# Design review: a nanobody against a DUF4286 family protein

A tryptophan on a helix marked the site studied on this target, a DUF4286 family protein from Pseudomonadota. Around it lay acidic side chains, several arginines and a glycine–proline loop.

Target sequence: MKKEHCMPLPENLLIVEAVIDPSVEDQWNRWYDEVHLPEIVDCPGFRSGQRYVSESDEGRTYVSVYELDAPEALKGAEFASRRGWGPFGSQVKFKTRLYTRRSQILGE

Starting nanobody sequence: QLQLVESGGGLVQAGGSMRLSCAASGSSDKGSIGWHRQAPGKQRELVAAIGSSGTFYDDSVKGRFTISRDNTKNTVYLQMNSLKVEDTAVYYCARFGHKGAGDEYWGQGTQVTVSS

All structures and binding effects described here were inferred by computation, and none was measured. Residues are numbered sequentially along each chain, not by an antibody scheme. Every trial mutated the working design, the best binder so far, and was compared with it.

## CDR2 and the target helix

Trial 1 made G51F, at a CDR2 glycine that only grazed target V35 and E39. The mutation was predicted to strengthen binding and was kept. F51 packed against target W31, V35 and P87, probably filling a hydrophobic space that glycine had left open. The pose also shifted: binder S53 gained hydrogen bonds to target E39, while binder D29 lost its bond to target S81.

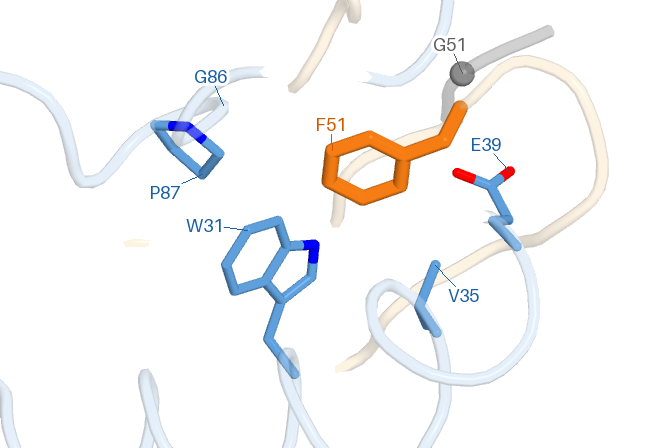
G51F near target W31, V35 and P87, with the old binder laid onto the new pose, the old side chain gray, the new one orange and target residues blue. Throughout, dashed lines are the polar contacts of just the one model drawn; the description keeps to bonds found in a majority of the models.

In trial 2, D58E lengthened an aspartate that hydrogen-bonded to target Q27. The result was a predicted loss. E58 hardly reached Q27, which suggested that the shorter side chain placed its carboxylate better.

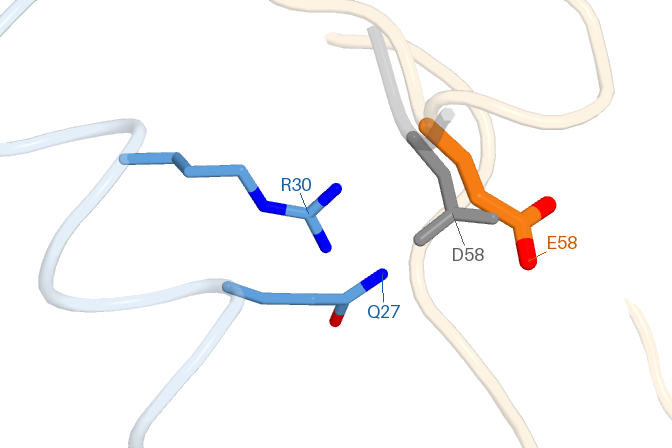
D58E beside target Q27 and R30.

Trial 3 tested F56E, replacing a ring that lay against target Q27, R30 and W31. This was predicted to be severely damaging, and no reliable complex could be modelled. A carboxylate was probably a poor substitute for aromatic packing on the tryptophan.

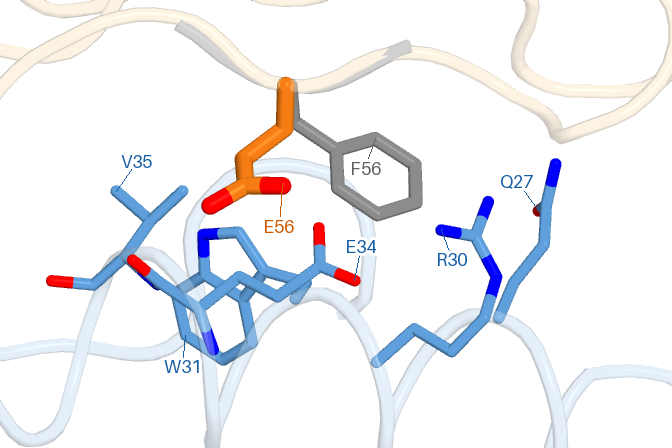
F56E laid onto the earlier pose, near target Q27, R30 and W31.

Trial 4 introduced G54L, where the glycine backbone hydrogen-bonded to target E39. Binding was predicted to weaken. L54 kept that bond and added packing on target V35, P38 and E39, so the contacts did not explain the loss. A wholly nonpolar side chain may have suited this acidic stretch poorly.

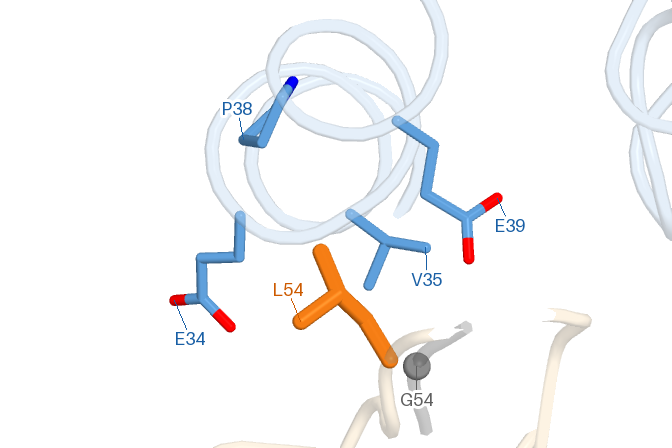
G54L beside target V35, P38 and E39.

## CDR3 and the edge around target S81

Trial 5, H98L, replaced a histidine that rested on target S81 and hydrogen-bonded to the backbone of target R83. It was predicted to be tolerated, but brought no gain and was not kept. L98 retained the S81 packing without the bond, implying that the bond contributed little.

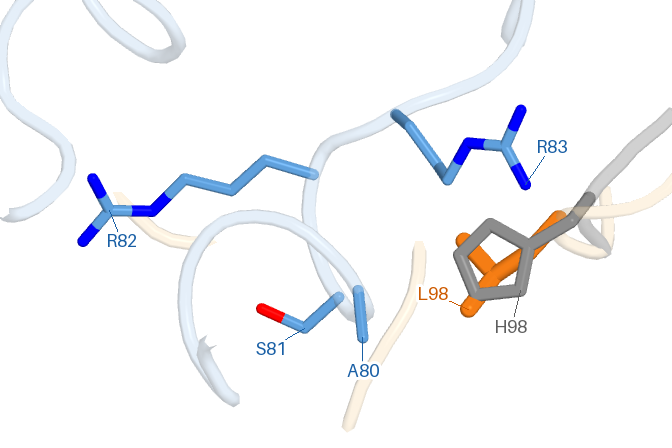
H98L beside target S81 and R83.

Trial 6 changed the same histidine with H98V. Predicted binding was essentially unchanged, and H98 stayed. V98 also sat against target S81, so a smaller side chain appeared sufficient here.

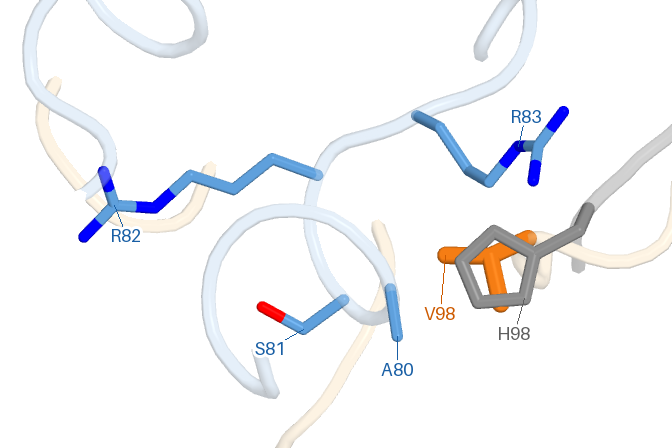
H98V beside target S81 and R83.

## The target's proline loop and neighboring helix

Trial 7 combined S53D+D58L+F96R. In the working design, S53 hydrogen-bonded to target E39, D58 did so to target Q27, and F96 covered target G86 and P87. The set gave a large predicted loss, with no dependable pose. An acid near E39, a lost polar contact and a charge against the proline were all plausible causes, but could not be separated.

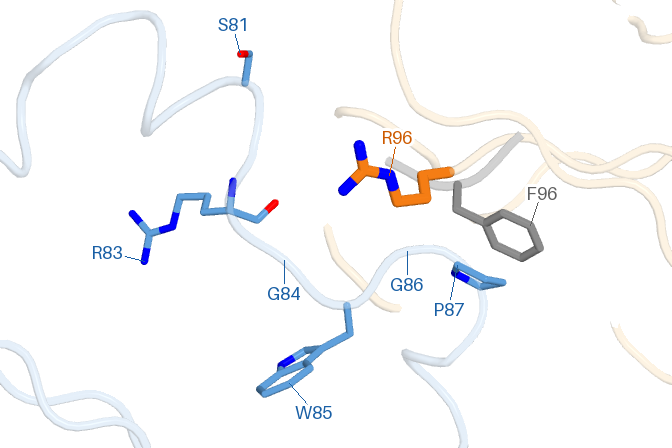
F96R laid onto the earlier pose, near target G86 and P87.

Trial 8 made S32F+T55Q+F56H. S32 had brushed target G86 and P87, T55 had brushed target V35, and F56 had packed against target Q27, R30 and W31. Binding was predicted to weaken greatly, and the binder's placement became uncertain. A more polar ring at position 56 may have contributed, in line with F56E, though added bulk at the other positions could also have interfered.

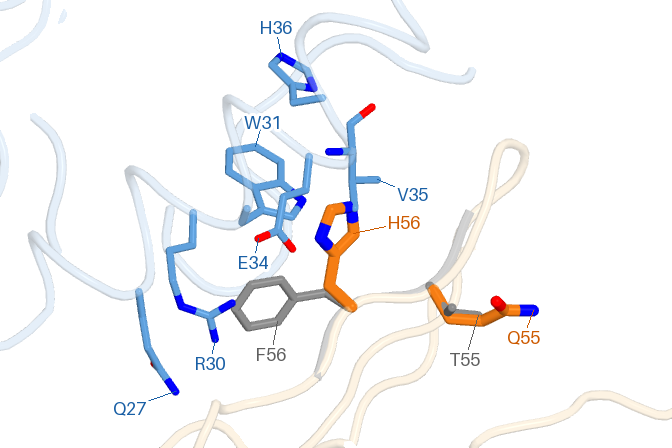
T55Q+F56H laid onto the earlier pose, near target R30, W31 and V35.

## The CDR2 turn around target E39

Trial 9 tried G54R, at the glycine whose backbone bonded to target E39. It produced a large predicted gain and entered the working design. R54 preserved the bond and lay along target V35, P38 and E39. Binder S52 gained packing on target R82 while losing a hydrogen bond to E39, and binder F56 gained contact with V35. Leucine had touched the same residues as arginine, so the difference probably came from a flexible, positively charged side chain near target E34, E39 and D42, although R54 showed no salt bridge in this model.

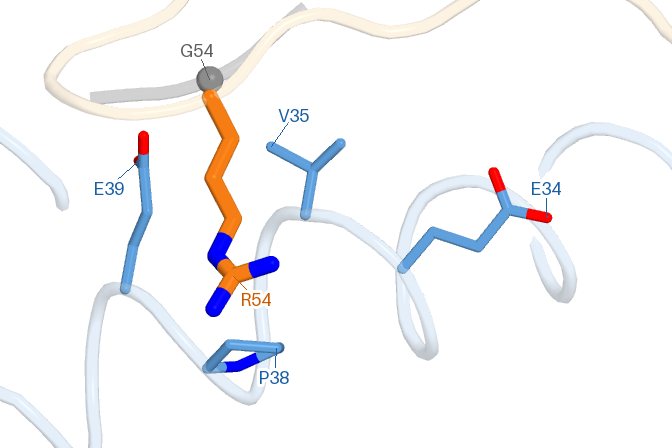
G54R beside target E34, V35, P38 and E39.

In trial 10, S52P replaced a serine that bonded through its backbone to target E39, and both bonded to and packed against target R82. The predicted effect was neutral, and serine stayed. P52 packed on E39 and R82, while binder R54 formed a salt bridge with target D42. These contacts may have offset the lost hydrogen bonds.

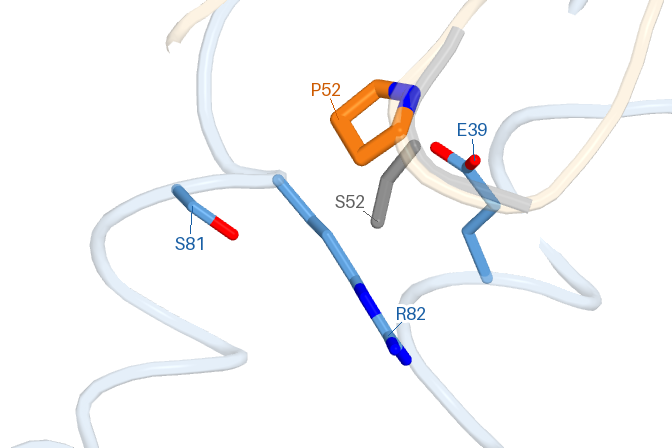
S52P beside target E39 and R82.

Trial 11 applied S53G+R54T+H98R. S53 had hydrogen-bonded to target E39, R54 had spanned target V35, P38 and E39, and H98 had bonded to the target backbone at S81 and R83. The combination was predicted to be highly damaging. G53 scarcely met E39, T54 kept only V35, R98 only packed on S81, and binder S52 lost its hydrogen bonds. The turn seemed to have loosened its hold on E39, though no single mutation could be blamed.

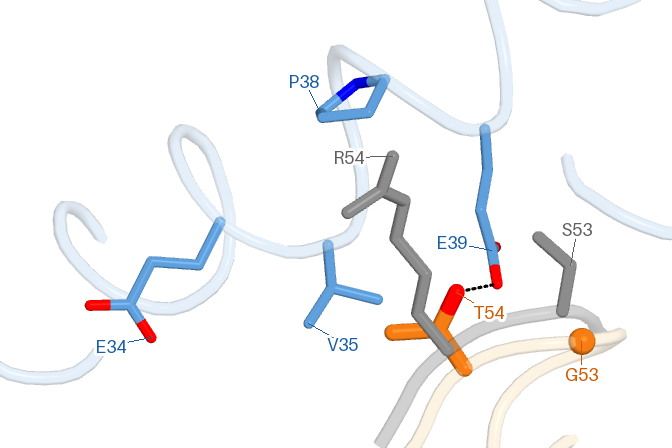
S53G+R54T beside target V35, P38 and E39.

Trial 12 made F51R+S53T+A101R. F51 had sat among target W31, V35 and P87, S53 had bonded to target E39, and A101 had skimmed target G89 and S90. A large predicted loss followed. R51 contacted target E39, S81 and R82 instead, T53 had no stable contact, and R101 only grazed S90. New salt bridges, from R51 to E39 and from binder R54 to target D42, apparently could not make up for the lost hydrophobic packing and the lost contacts at binder positions 52 and 53.

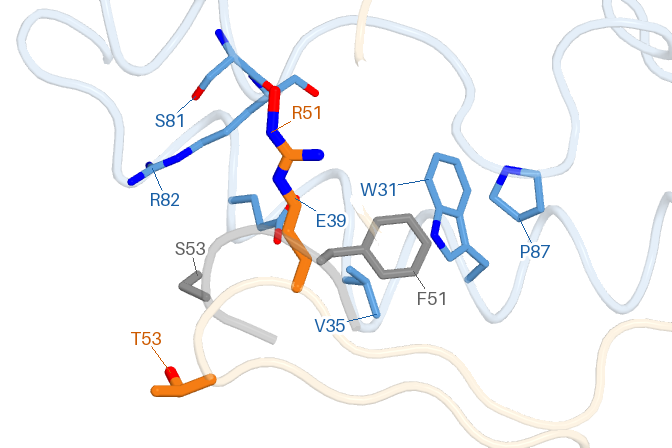
F51R+S53T among target W31, V35, E39 and R82.

Trial 13 tested S32N+R54W+F96M. S32 had lightly touched target G86 and P87, F96 had packed on them, and R54 had lain along target V35, P38 and E39. The mutations were predicted to weaken binding sharply, and no trustworthy pose emerged. Losing the charge at position 54 or the ring at position 96 might have been responsible, but neither change was isolated.

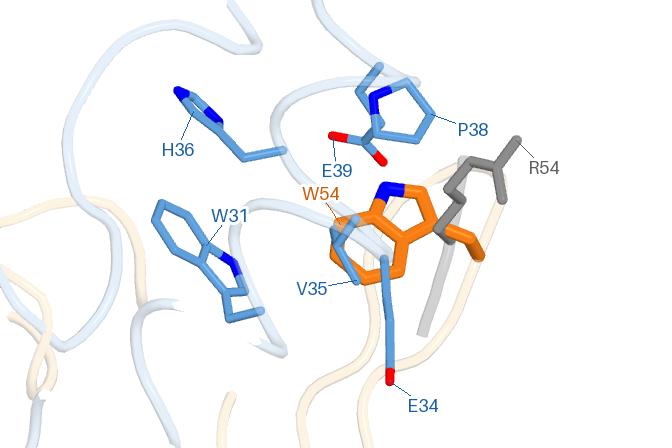
R54W laid onto the earlier pose, near target V35, P38 and E39.

Trial 14 combined S53L+R54K+H98T. It altered the serine bonded to target E39, the arginine along target V35, P38 and E39, and the histidine bonded to target S81 and R83. The set was predicted to be advantageous and was carried forward. L53 kept the backbone bond to E39 and packed against target E39, D42 and R82, while K54 reproduced the arginine's contacts. T98 bonded to the backbone of target A80 and packed on S81 and R83. Added packing with the positive charge preserved was a likely reason, though the credit belonged to the whole set.

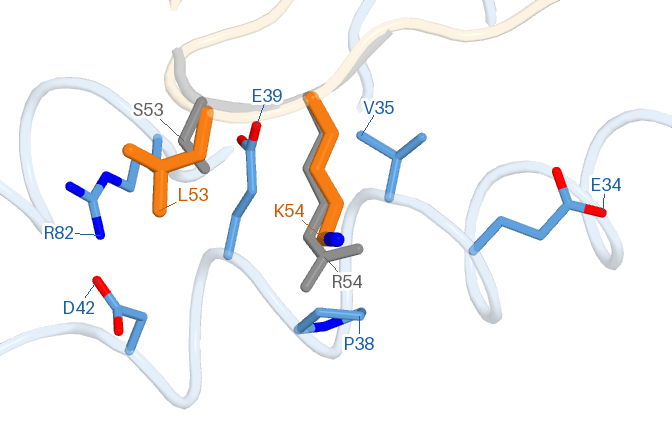
S53L+R54K beside target P38, E39, D42 and R82.

## The interface across all three CDRs

Trial 15 made K54R+F96Y+A101Y. K54 had contacted target V35, P38 and E39, F96 had covered target G86 and P87, and A101 had no lasting partner. Predicted binding stayed about level, so the working design stood. R54 added a bond to the backbone of target E34, Y96 kept the loop packing, and Y101 found no steady contact. In the binder framework, L46 lost its bond to target Q27 and its packing on F88, and D59 lost packing on target R30. Small gains and losses may have cancelled.

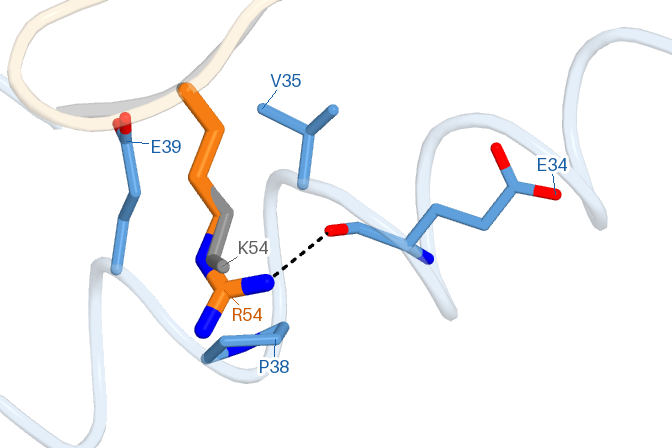
K54R beside target E34, V35, P38 and E39.

Trial 16 introduced L53K+F56N+T98Y. L53 had packed on target E39, D42 and R82, F56 on target Q27, R30, W31 and V35, and T98 on target S81 and R83. The predicted loss was large, and the complex could not be modelled with confidence. This fitted the earlier replacements of F56, although a lysine near R82 or the bulkier Y98 could also have mattered.

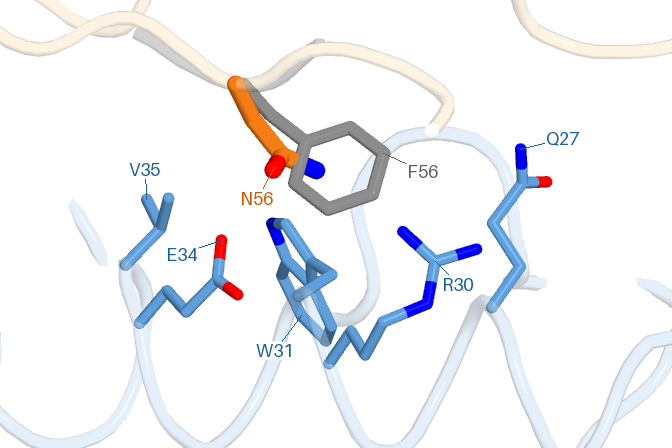
F56N laid onto the earlier pose, near target Q27, R30, W31 and V35.

Trial 17 tried G31L, at a CDR1 glycine in marginal contact with target S81. It was predicted to weaken binding and was dropped. L31 had no stable partner. Elsewhere, binder L46 lost packing on target F88, binder D59 lost packing on target R30, and binder K62 lost its salt bridge to target E34. The effect seemed indirect, perhaps because the loop favored glycine's backbone freedom.

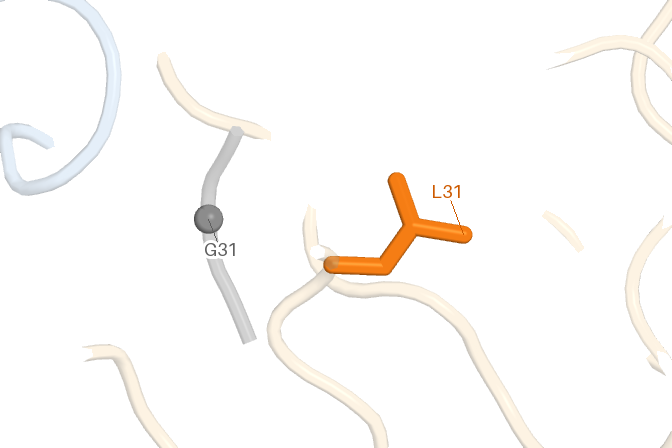
G31L, with the old binder laid onto the new pose and no target residue close enough to draw.

## The whole interface

The best design was that of trial 14, which differed from the start by G51F+S53L+G54K+H98T. It was predicted to bind far more strongly than the starting nanobody, and its interface was modelled with confidence.

Final nanobody sequence: QLQLVESGGGLVQAGGSMRLSCAASGSSDKGSIGWHRQAPGKQRELVAAIFSLKTFYDDSVKGRFTISRDNTKNTVYLQMNSLKVEDTAVYYCARFGTKGAGDEYWGQGTQVTVSS

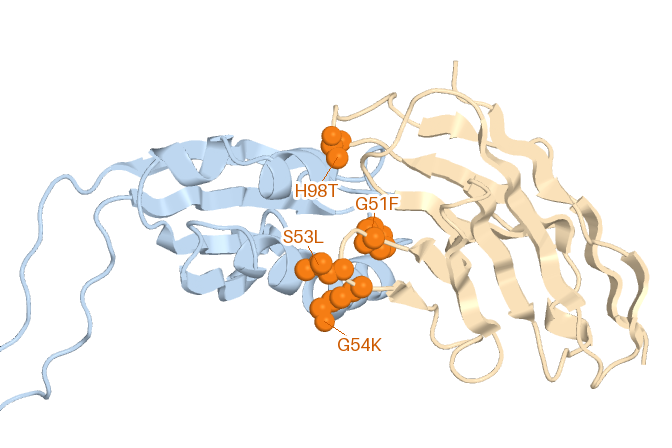
The final complex, with the target pale blue, the binder pale orange and side chains that differ from the start as orange spheres.

The predictions favored an aromatic core on the binder, with F51 against target W31, V35 and P87, F56 along the helix from Q27 to V35, and a ring at position 96 over G86 and P87. Beside that core, they favored a CDR2 turn whose backbone held target E39, with arginine or lysine at position 54 and, as part of a combination, leucine at 53. Binder L46, D58, D59 and K62 added contacts around target Q27, R30 and E34, with aspartate preferred to glutamate at 58. Position 98 accepted several uncharged side chains.

The predictions argued against leucine at binder position 31 or 54 and against polar replacements for F56. They also disfavored combinations that gave up aromatic packing or the backbone bonds to target E39, even when new salt bridges formed.